Antibody Fv Design Against a Brevibacillus choshinensis Transposase Family Protein

The target is a transposase family protein from Brevibacillus choshinensis, and the sequence used here may represent a single domain of it. The binding site combines the N-terminal segment, two strands with the turn between them, and a nearby helix. All structures are predictions, and each binding outcome is computed from them rather than measured.

Target sequence: MDNAIIQTIPPHQCPNCGNKKFHKTEKKIQYFQALVGAEVIFVEVQRRRYRCSGCQSKIWDRVSGACSYKKKTDGLVQWERRHETGKETRKKERIR

Starting Fv: VH: QVQLVQSGAEVKKPGSSVKVSCKASGGSFRNKAFSWVRQAPGQGLEWMGSINTIYGIINYAQKFQGRVTITADESTSTAYMELSSLRSEDTAVYYCARQHKIIFLHWGQGTLVTVSS VL: DIQMTQSPSSVSASVGDRVTITCRASQGVGLFLNWYQQKPGKAPKLLIYAVFKLQSGVPSRFSGSGSGTDFTLTISSLQPEDFATYYCQQVLYGITFGQGTKVEIK

Computed backbone of the complex, before any changes:
């Protein structure tokens, strides 16, 4: 697959100085979890870092529809919140 | 060759419940999620929920949360969907489908559930 | 909730025609987008997954394209067996199907 399944979004405006022009810098590979129906799949996401042309601040792209800190899609995070004791709840529901 | 065979058509009164079964043969029941999708006459497809017994995940569409119960019996390779408090707008063909990663690859033949007074 | 809107609702076409069906998501779904074919009285059949990947056994006249919110299914030369209803499906935020596009004989 030439494109990542989870899309990344370049910075629009520098949060430090407001400039809208950036230079691409380093990349990194991250693995995210996505909930699709009742399957959790692992998705490789190529992240891109940028440098602001105005103030030289460095900023990573954003990951569309996902929490980059948790490395989980919003759908999986929302499912986990509805099932606060997720391990115990999933275990009980499976037994049913 | 994977086959999904669903229980037969049902006629139900408003306020009652229906339980549709989906028996899988040919292939591993345990390694895949099963999903339930319904289709009202002349209408599109609507996902109801999914179950994966290996990971202990049951995921319901928000619209059906509280009315739908999805279960599975690994010993008989059968998934079940029960919909309670039936209304006339629940009249539909109910499909089970076996999920592999992001796709619904194998589908049952569908079960017509008619809700009428 | 994600809405999936297909256009057109129906297409009247002849054998040999190029048919294009579009699907628009109310928010970006990345490559979590599939296409299904359904004939009357039958369960849906997978055609395309992850936007552009052709499922095994599906003729090469079917192709998919798009990204983000806008996606397209193309039938390059319509055959008699292609008269059916087509559904897009997003799988990133729950699971939502488009309302369908019926391809009919002209």

Residues are numbered sequentially along each chain, not by an antibody numbering scheme. At the start, the heavy chain surrounds the target turn at V36 to E39 and reaches helical W79, while the light chain lies against target N3 to I6, A34, V36 and T73. Each design is made from, and compared with, the best one so far, called the template.

The first design, heavy G56L, alters a CDR-H2 glycine with no persistent target contact. Its predicted effect on binding is neutral. The leucine finds no partner either, so its added hydrophobic surface probably goes unused, although light I95 now rests on target G37. The template is retained.

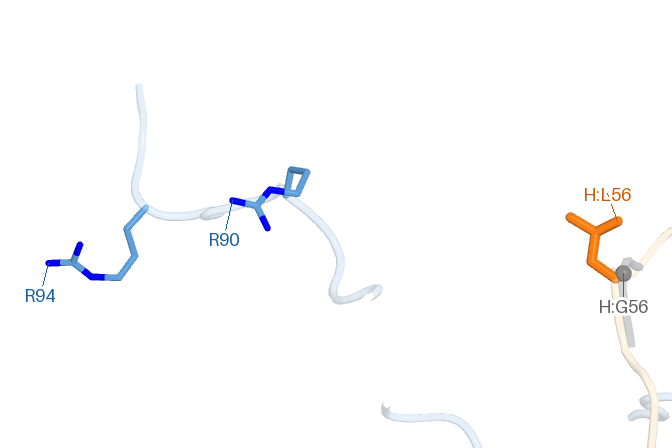
Heavy G56L with target R90 and R94, showing the old side chain in gray, the new one in orange and target residues in blue. Dashes in these pictures mark polar contacts in a single prediction; the text goes by what most predictions agree on, which may be fewer bonds.

Heavy S50A removes the hydroxyl from a CDR-H2 serine lying against target G37 and A38. Predicted affinity relative to the template stays level. Alanine keeps both contacts, suggesting that a small side chain suffices and the hydroxyl is dispensable. Elsewhere, light I95 meets target G37, and heavy A33 loses its backbone hydrogen bond to target E39. The change is not kept.

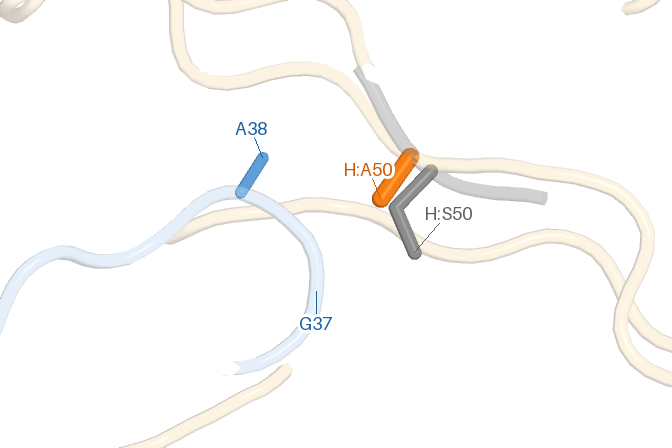
Heavy S50A with target G37 and A38.

Heavy G56D places a negative charge at the glycine that has no regular target partner. The binder's modelled hold on the target is essentially unchanged, and the template stands. Aspartate only grazes target W79. Since hydrophobic and acidic replacements fare alike, this position appears peripheral.

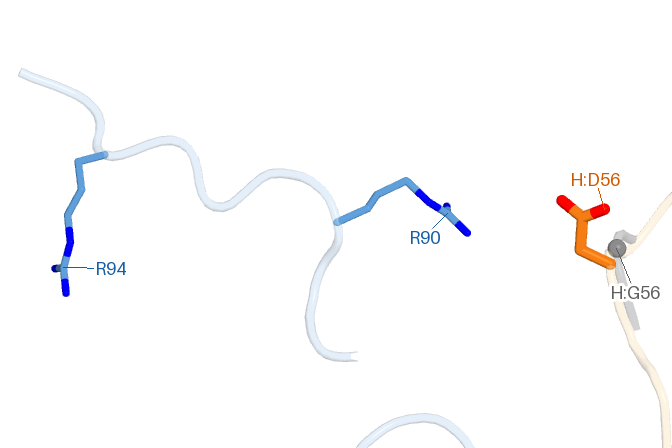
Heavy G56D with target R90 and R94.

Heavy N52D replaces a CDR-H2 asparagine that contacts target A38 and hydrogen-bonds to its backbone. With this change, predicted binding weakens sharply, and the design is rejected. No reliable pose emerges. Aspartate has nearly the same shape as asparagine but lacks its hydrogen-bond donor, and a negative charge beside the turn's carbonyls and target E39 is plausibly repulsive.

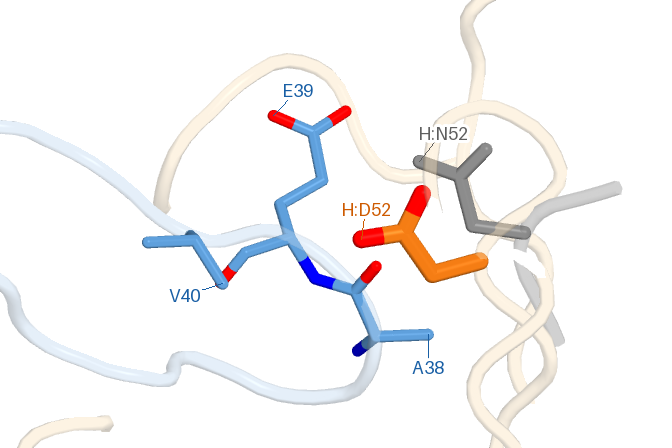
Heavy N52D, overlaid on the template pose, with target A38, E39 and V40.

Heavy T53G/H100V changes a CDR-H2 threonine with no consistent contact and a CDR-H3 histidine that brushes target E39. The pair does not appreciably alter computed affinity and is not adopted. Glycine makes no stable contact, and valine only skims target M1. Heavy K101 and I103 also reach target M1, and light K53 forms a salt bridge with target D2, but these additions at a potentially mobile terminus seem to count for little.

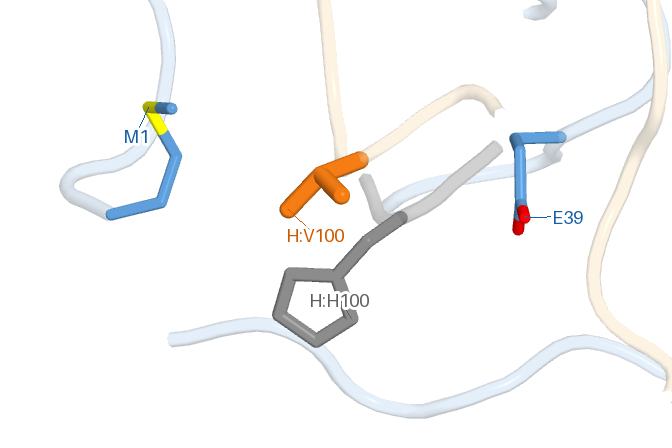
Heavy H100V with target M1 and E39.

The next design combines heavy N52D, at the asparagine bonded to target A38, with light L92Y, at a CDR-L3 leucine resting on target T73. With both in place, predicted binding is much weaker than for the template, which remains. The complex cannot be placed with confidence. Because heavy N52D does the same alone, the result says little about the tyrosine.

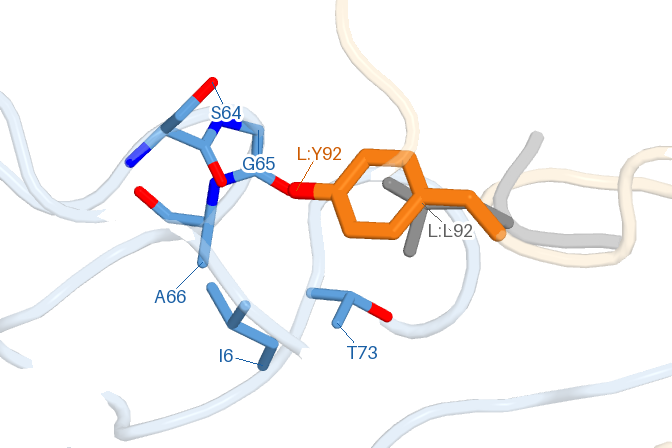
Light L92Y, overlaid on the template pose, with target I6, S64, G65, A66 and T73.

Heavy Q99M is paired with light K53H. The CDR-H3 glutamine contacts target V36 and E39 and hydrogen-bonds to the V36 backbone, whereas the CDR-L2 lysine has no lasting partner in the template. The predicted effect is neutral, so neither is kept. Methionine gives up the hydrogen bond but covers target V36, G37 and E39. Histidine bonds to target N3, and light S67 to target Q7. These gains may offset the loss, though the two changes cannot be separated.

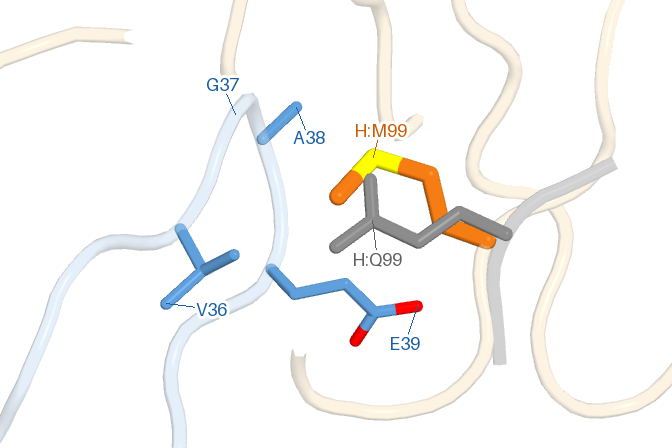
Heavy Q99M with target V36, G37, A38 and E39.

Light L92F substitutes an aromatic ring for the leucine on target T73. Predicted affinity rises, and this design becomes the template. The pose shifts, and phenylalanine spans target I6, S64, G65 and T73. Light F32 gains target A4, while light L31 leaves target N3. The broad ring probably covers more of this patch than leucine can, helped by the absence of a side chain on target G65.

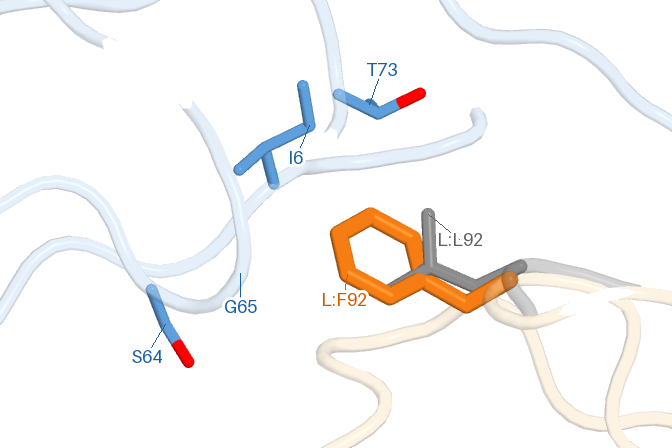
Light L92F with target I6, S64, G65 and T73.

Heavy K101P changes a CDR-H3 lysine that, in this template, lies against target M1 and I41 and makes a backbone hydrogen bond to target E39. The modelled hold on the target is far weaker, and the change is discarded. The prediction gives no dependable pose. Proline lacks a backbone NH and restricts the main chain, which probably disturbs how the loop meets the target strand.

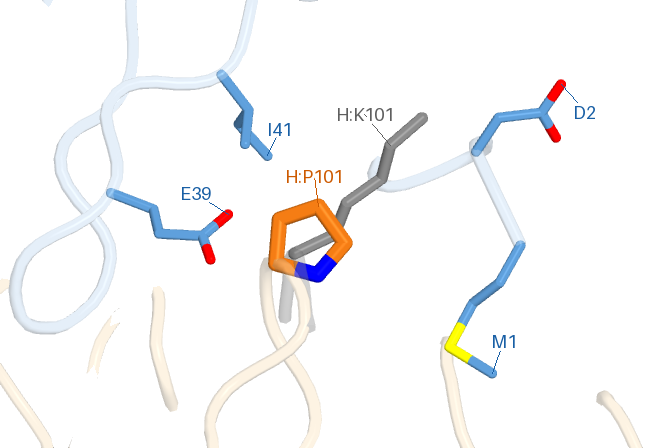
Heavy K101P, overlaid on the template pose, with target M1, D2, E39 and I41.

Heavy N59S accompanies light I95L. The CDR-H2 asparagine hydrogen-bonds to the target G37 backbone and leans on target W79, while the CDR-L3 isoleucine just reaches target G37. With these changes, predicted binding weakens, and the template is kept. Leucine settles against target G37, but serine seems too short to maintain the asparagine's contacts. The pose moves, and heavy I58 loses its backbone bond to target W79. New contacts from light Y93 to target G75, Q78 and R82 apparently do not compensate, although neither change is tested alone.

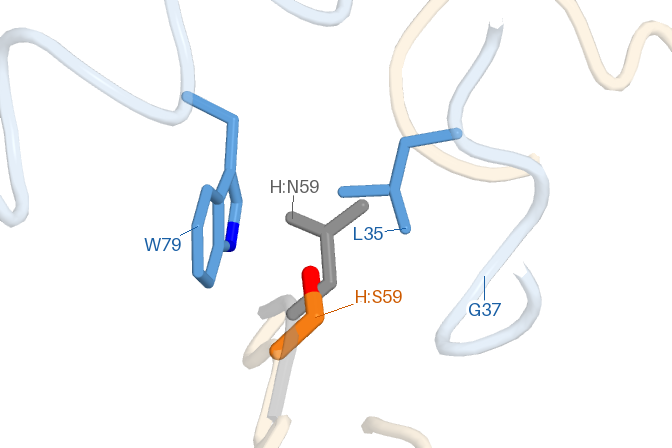
Heavy N59S with target L35, G37 and W79.

Heavy S50W/I102Q replaces the serine against target G37 and A38 and a CDR-H3 isoleucine against target A4 and V36. The pair greatly decreases computed affinity and is set aside. No trustworthy pose results. Tryptophan may be too large for the space beside the turn, and glutamine puts a polar group on a hydrophobic patch. Either could be responsible.

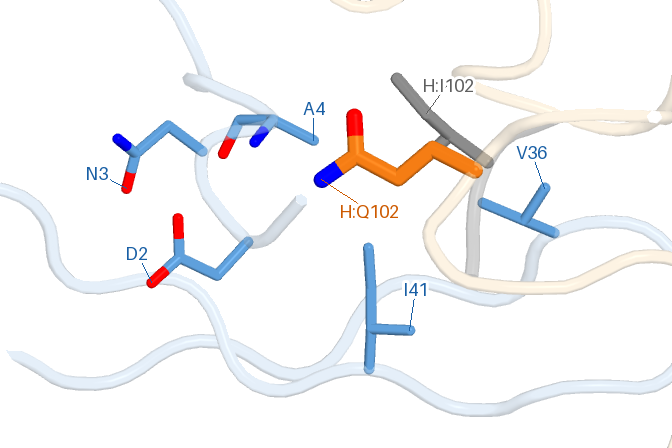
Heavy I102Q, overlaid on the template pose, with target D2, N3, A4, V36 and I41.

Heavy I103W is combined with light F92V. The CDR-H3 isoleucine touches target M1, and the phenylalanine covers target I6, S64, G65 and T73. With both in place, predicted binding is weaker than for the template, which stands. In the shifted pose, tryptophan has no stable partner and valine reaches only target I5. Light L31 loses its backbone bond to target I5, and light F32 leaves target A4 and I6. Removing the ring is a plausible cause, given its earlier benefit, but the tryptophan may contribute.

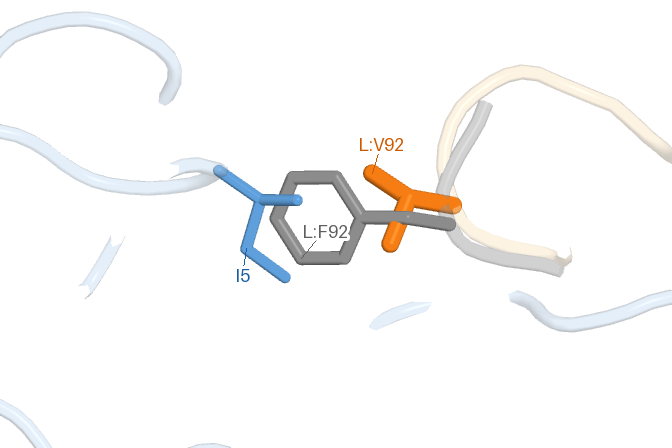
Light F92V with target I5, with the earlier binder overlaid on the new pose.

Light L31N/Y93I changes a CDR-L1 leucine that contacts target I5, including through a hydrogen bond between their backbones, and a CDR-L3 tyrosine on target G65. The predicted effect is favorable, and both changes enter the template. Asparagine keeps the existing bond, adds hydrogen bonds to the backbone of target N3 and I5, and contacts target A4. Isoleucine stays on target G65, while light F32 loses target I5 and I6. An amide suits an exposed main chain and may explain the gain, though its share is not isolated.

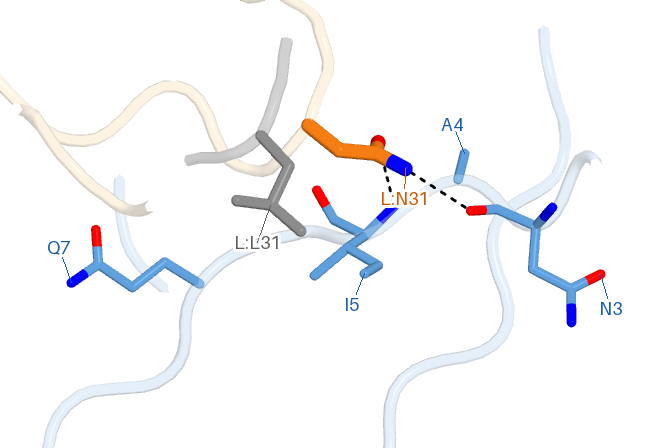
Light L31N with target N3, A4, I5 and Q7.

Heavy S50I is paired with light K53I. The serine adjoins target G37 and A38, and in this template the lysine forms a salt bridge with target D2. Predicted affinity falls steeply, and the pair is dropped. The pose is too uncertain to assign contacts. A branched side chain may crowd the turn, consistent with the alanine and tryptophan results at heavy position 50. However, light I53 also removes a polar partner for the target N-terminus.

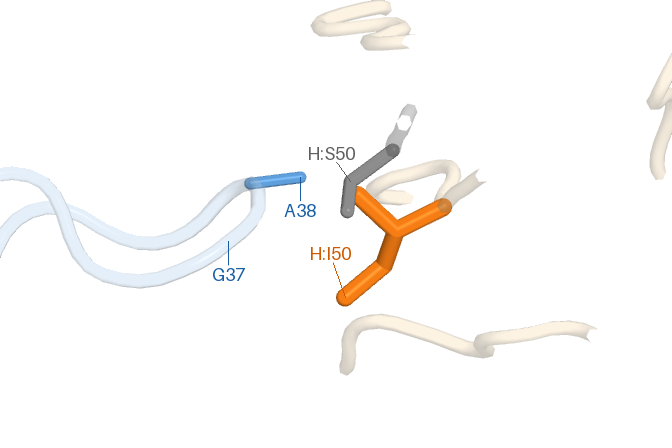
Heavy S50I with target G37 and A38.

Heavy K101P is next made in the current template, where the lysine only brushes target V36, E39 and I41. The modelled hold is much weaker, and lysine is retained. Proline contacts target I41, and heavy A33 and N52 bond to target E39. However, heavy N52 loses its bond to target A38, heavy I102 leaves target V36, and light N31 loses its bond to target N3. Since the lysine's own contacts are slight here, a distorted loop fits both proline results better than the loss of any one contact.

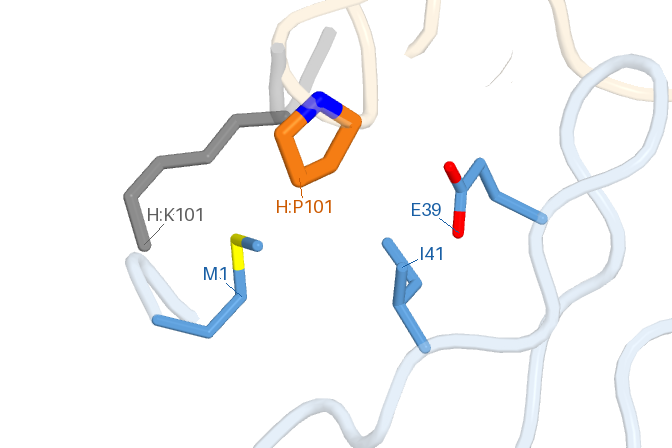
Heavy K101P with target M1, E39 and I41.

Light N31K/F92Y alters the asparagine bonded to the backbone of target N3 and I5 and the ring on target I6, S64, G65 and T73. With these changes, predicted binding weakens greatly, and neither is carried forward. Lysine preserves the main-chain bond and contact with target I5 but loses both side-chain bonds and target A4. Tyrosine keeps most of the ring's contacts and bonds to the target S64 backbone. The contacts point toward the lost amide, although a cost from the added hydroxyl cannot be excluded.

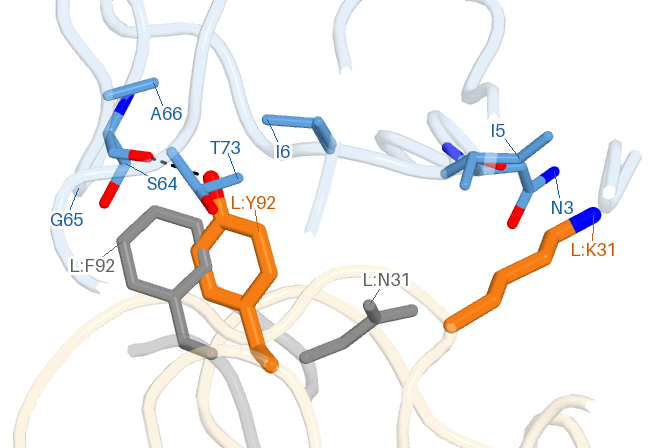
Light N31K/F92Y with target N3, I5, I6, S64, G65, A66 and T73.

Light G30N/K53N replaces a CDR-L1 glycine that skims target I5 and Q7 and the lysine paired with target D2. The changes increase computed affinity and form the new template. Light N30 contacts target I6 and hydrogen-bonds to the backbone of target Q7 and S64, and light N53 bonds to target N3. Heavy K101 and I102 now lie against target D2. Bridging two target segments may outweigh the losses, which include the salt bridge, the bond from heavy N52 to target A38, and the main-chain bond from light N31 to target I5. Neither asparagine can be credited alone.

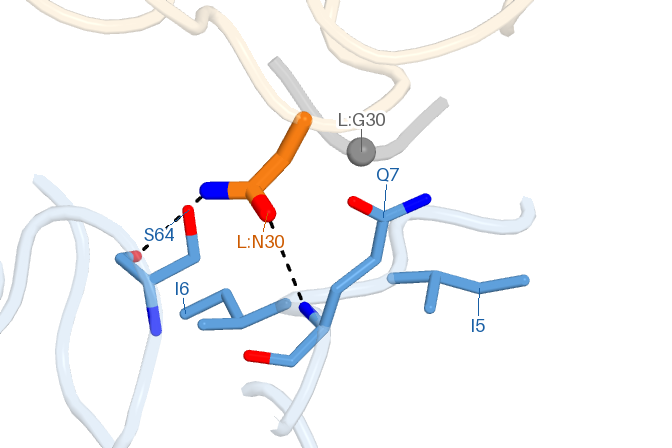
Light G30N with target I5, I6, Q7 and S64.

This design is the best overall, with a confidently modelled interface and far stronger predicted binding than the starting Fv. It carries light G30N/L31N/K53N/L92F/Y93I and the original heavy chain.

Final Fv: VH: QVQLVQSGAEVKKPGSSVKVSCKASGGSFRNKAFSWVRQAPGQGLEWMGSINTIYGIINYAQKFQGRVTITADESTSTAYMELSSLRSEDTAVYYCARQHKIIFLHWGQGTLVTVSS VL: DIQMTQSPSSVSASVGDRVTITCRASQGVNNFLNWYQQKPGKAPKLLIYAVFNLQSGVPSRFSGSGSGTDFTLTISSLQPEDFATYYCQQVFIGITFGQGTKVEIK

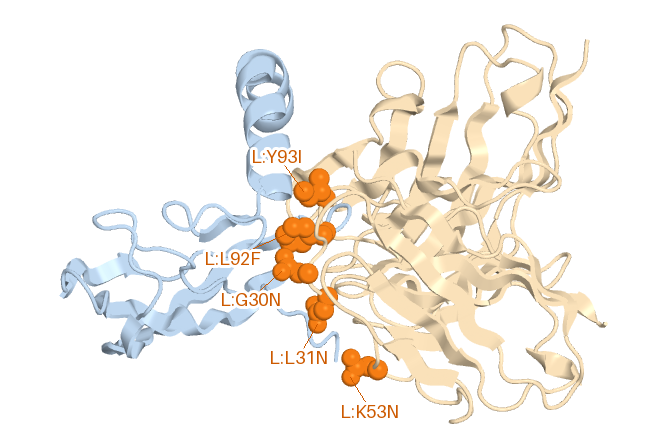
The final complex, with the target in pale blue, the binder in pale orange and side chains that differ from the start as orange spheres.

Against this target, the predictions favor neutral hydrogen-bonding side chains along the N-terminal segment, supplied by asparagines at light positions 30, 31 and 53, although each was introduced alongside another change. They also favor phenylalanine at light position 92, over target G65 and T73, which is the only gain traced to a single change. Light F32 and V91 provide hydrophobic cover around target V36.

At the target turn, the predictions favor serine or alanine at heavy position 50, a neutral amide at heavy position 52, and retention of heavy N59 between target G37 and W79. Heavy position 56 tolerates varied chemistry without benefit. The clearest changes to avoid are aspartate at heavy position 52 and proline at heavy position 101. On the less certain evidence of paired changes, the predictions also disfavor bulk at heavy position 50, lysine at light position 31 and a small side chain at light position 92.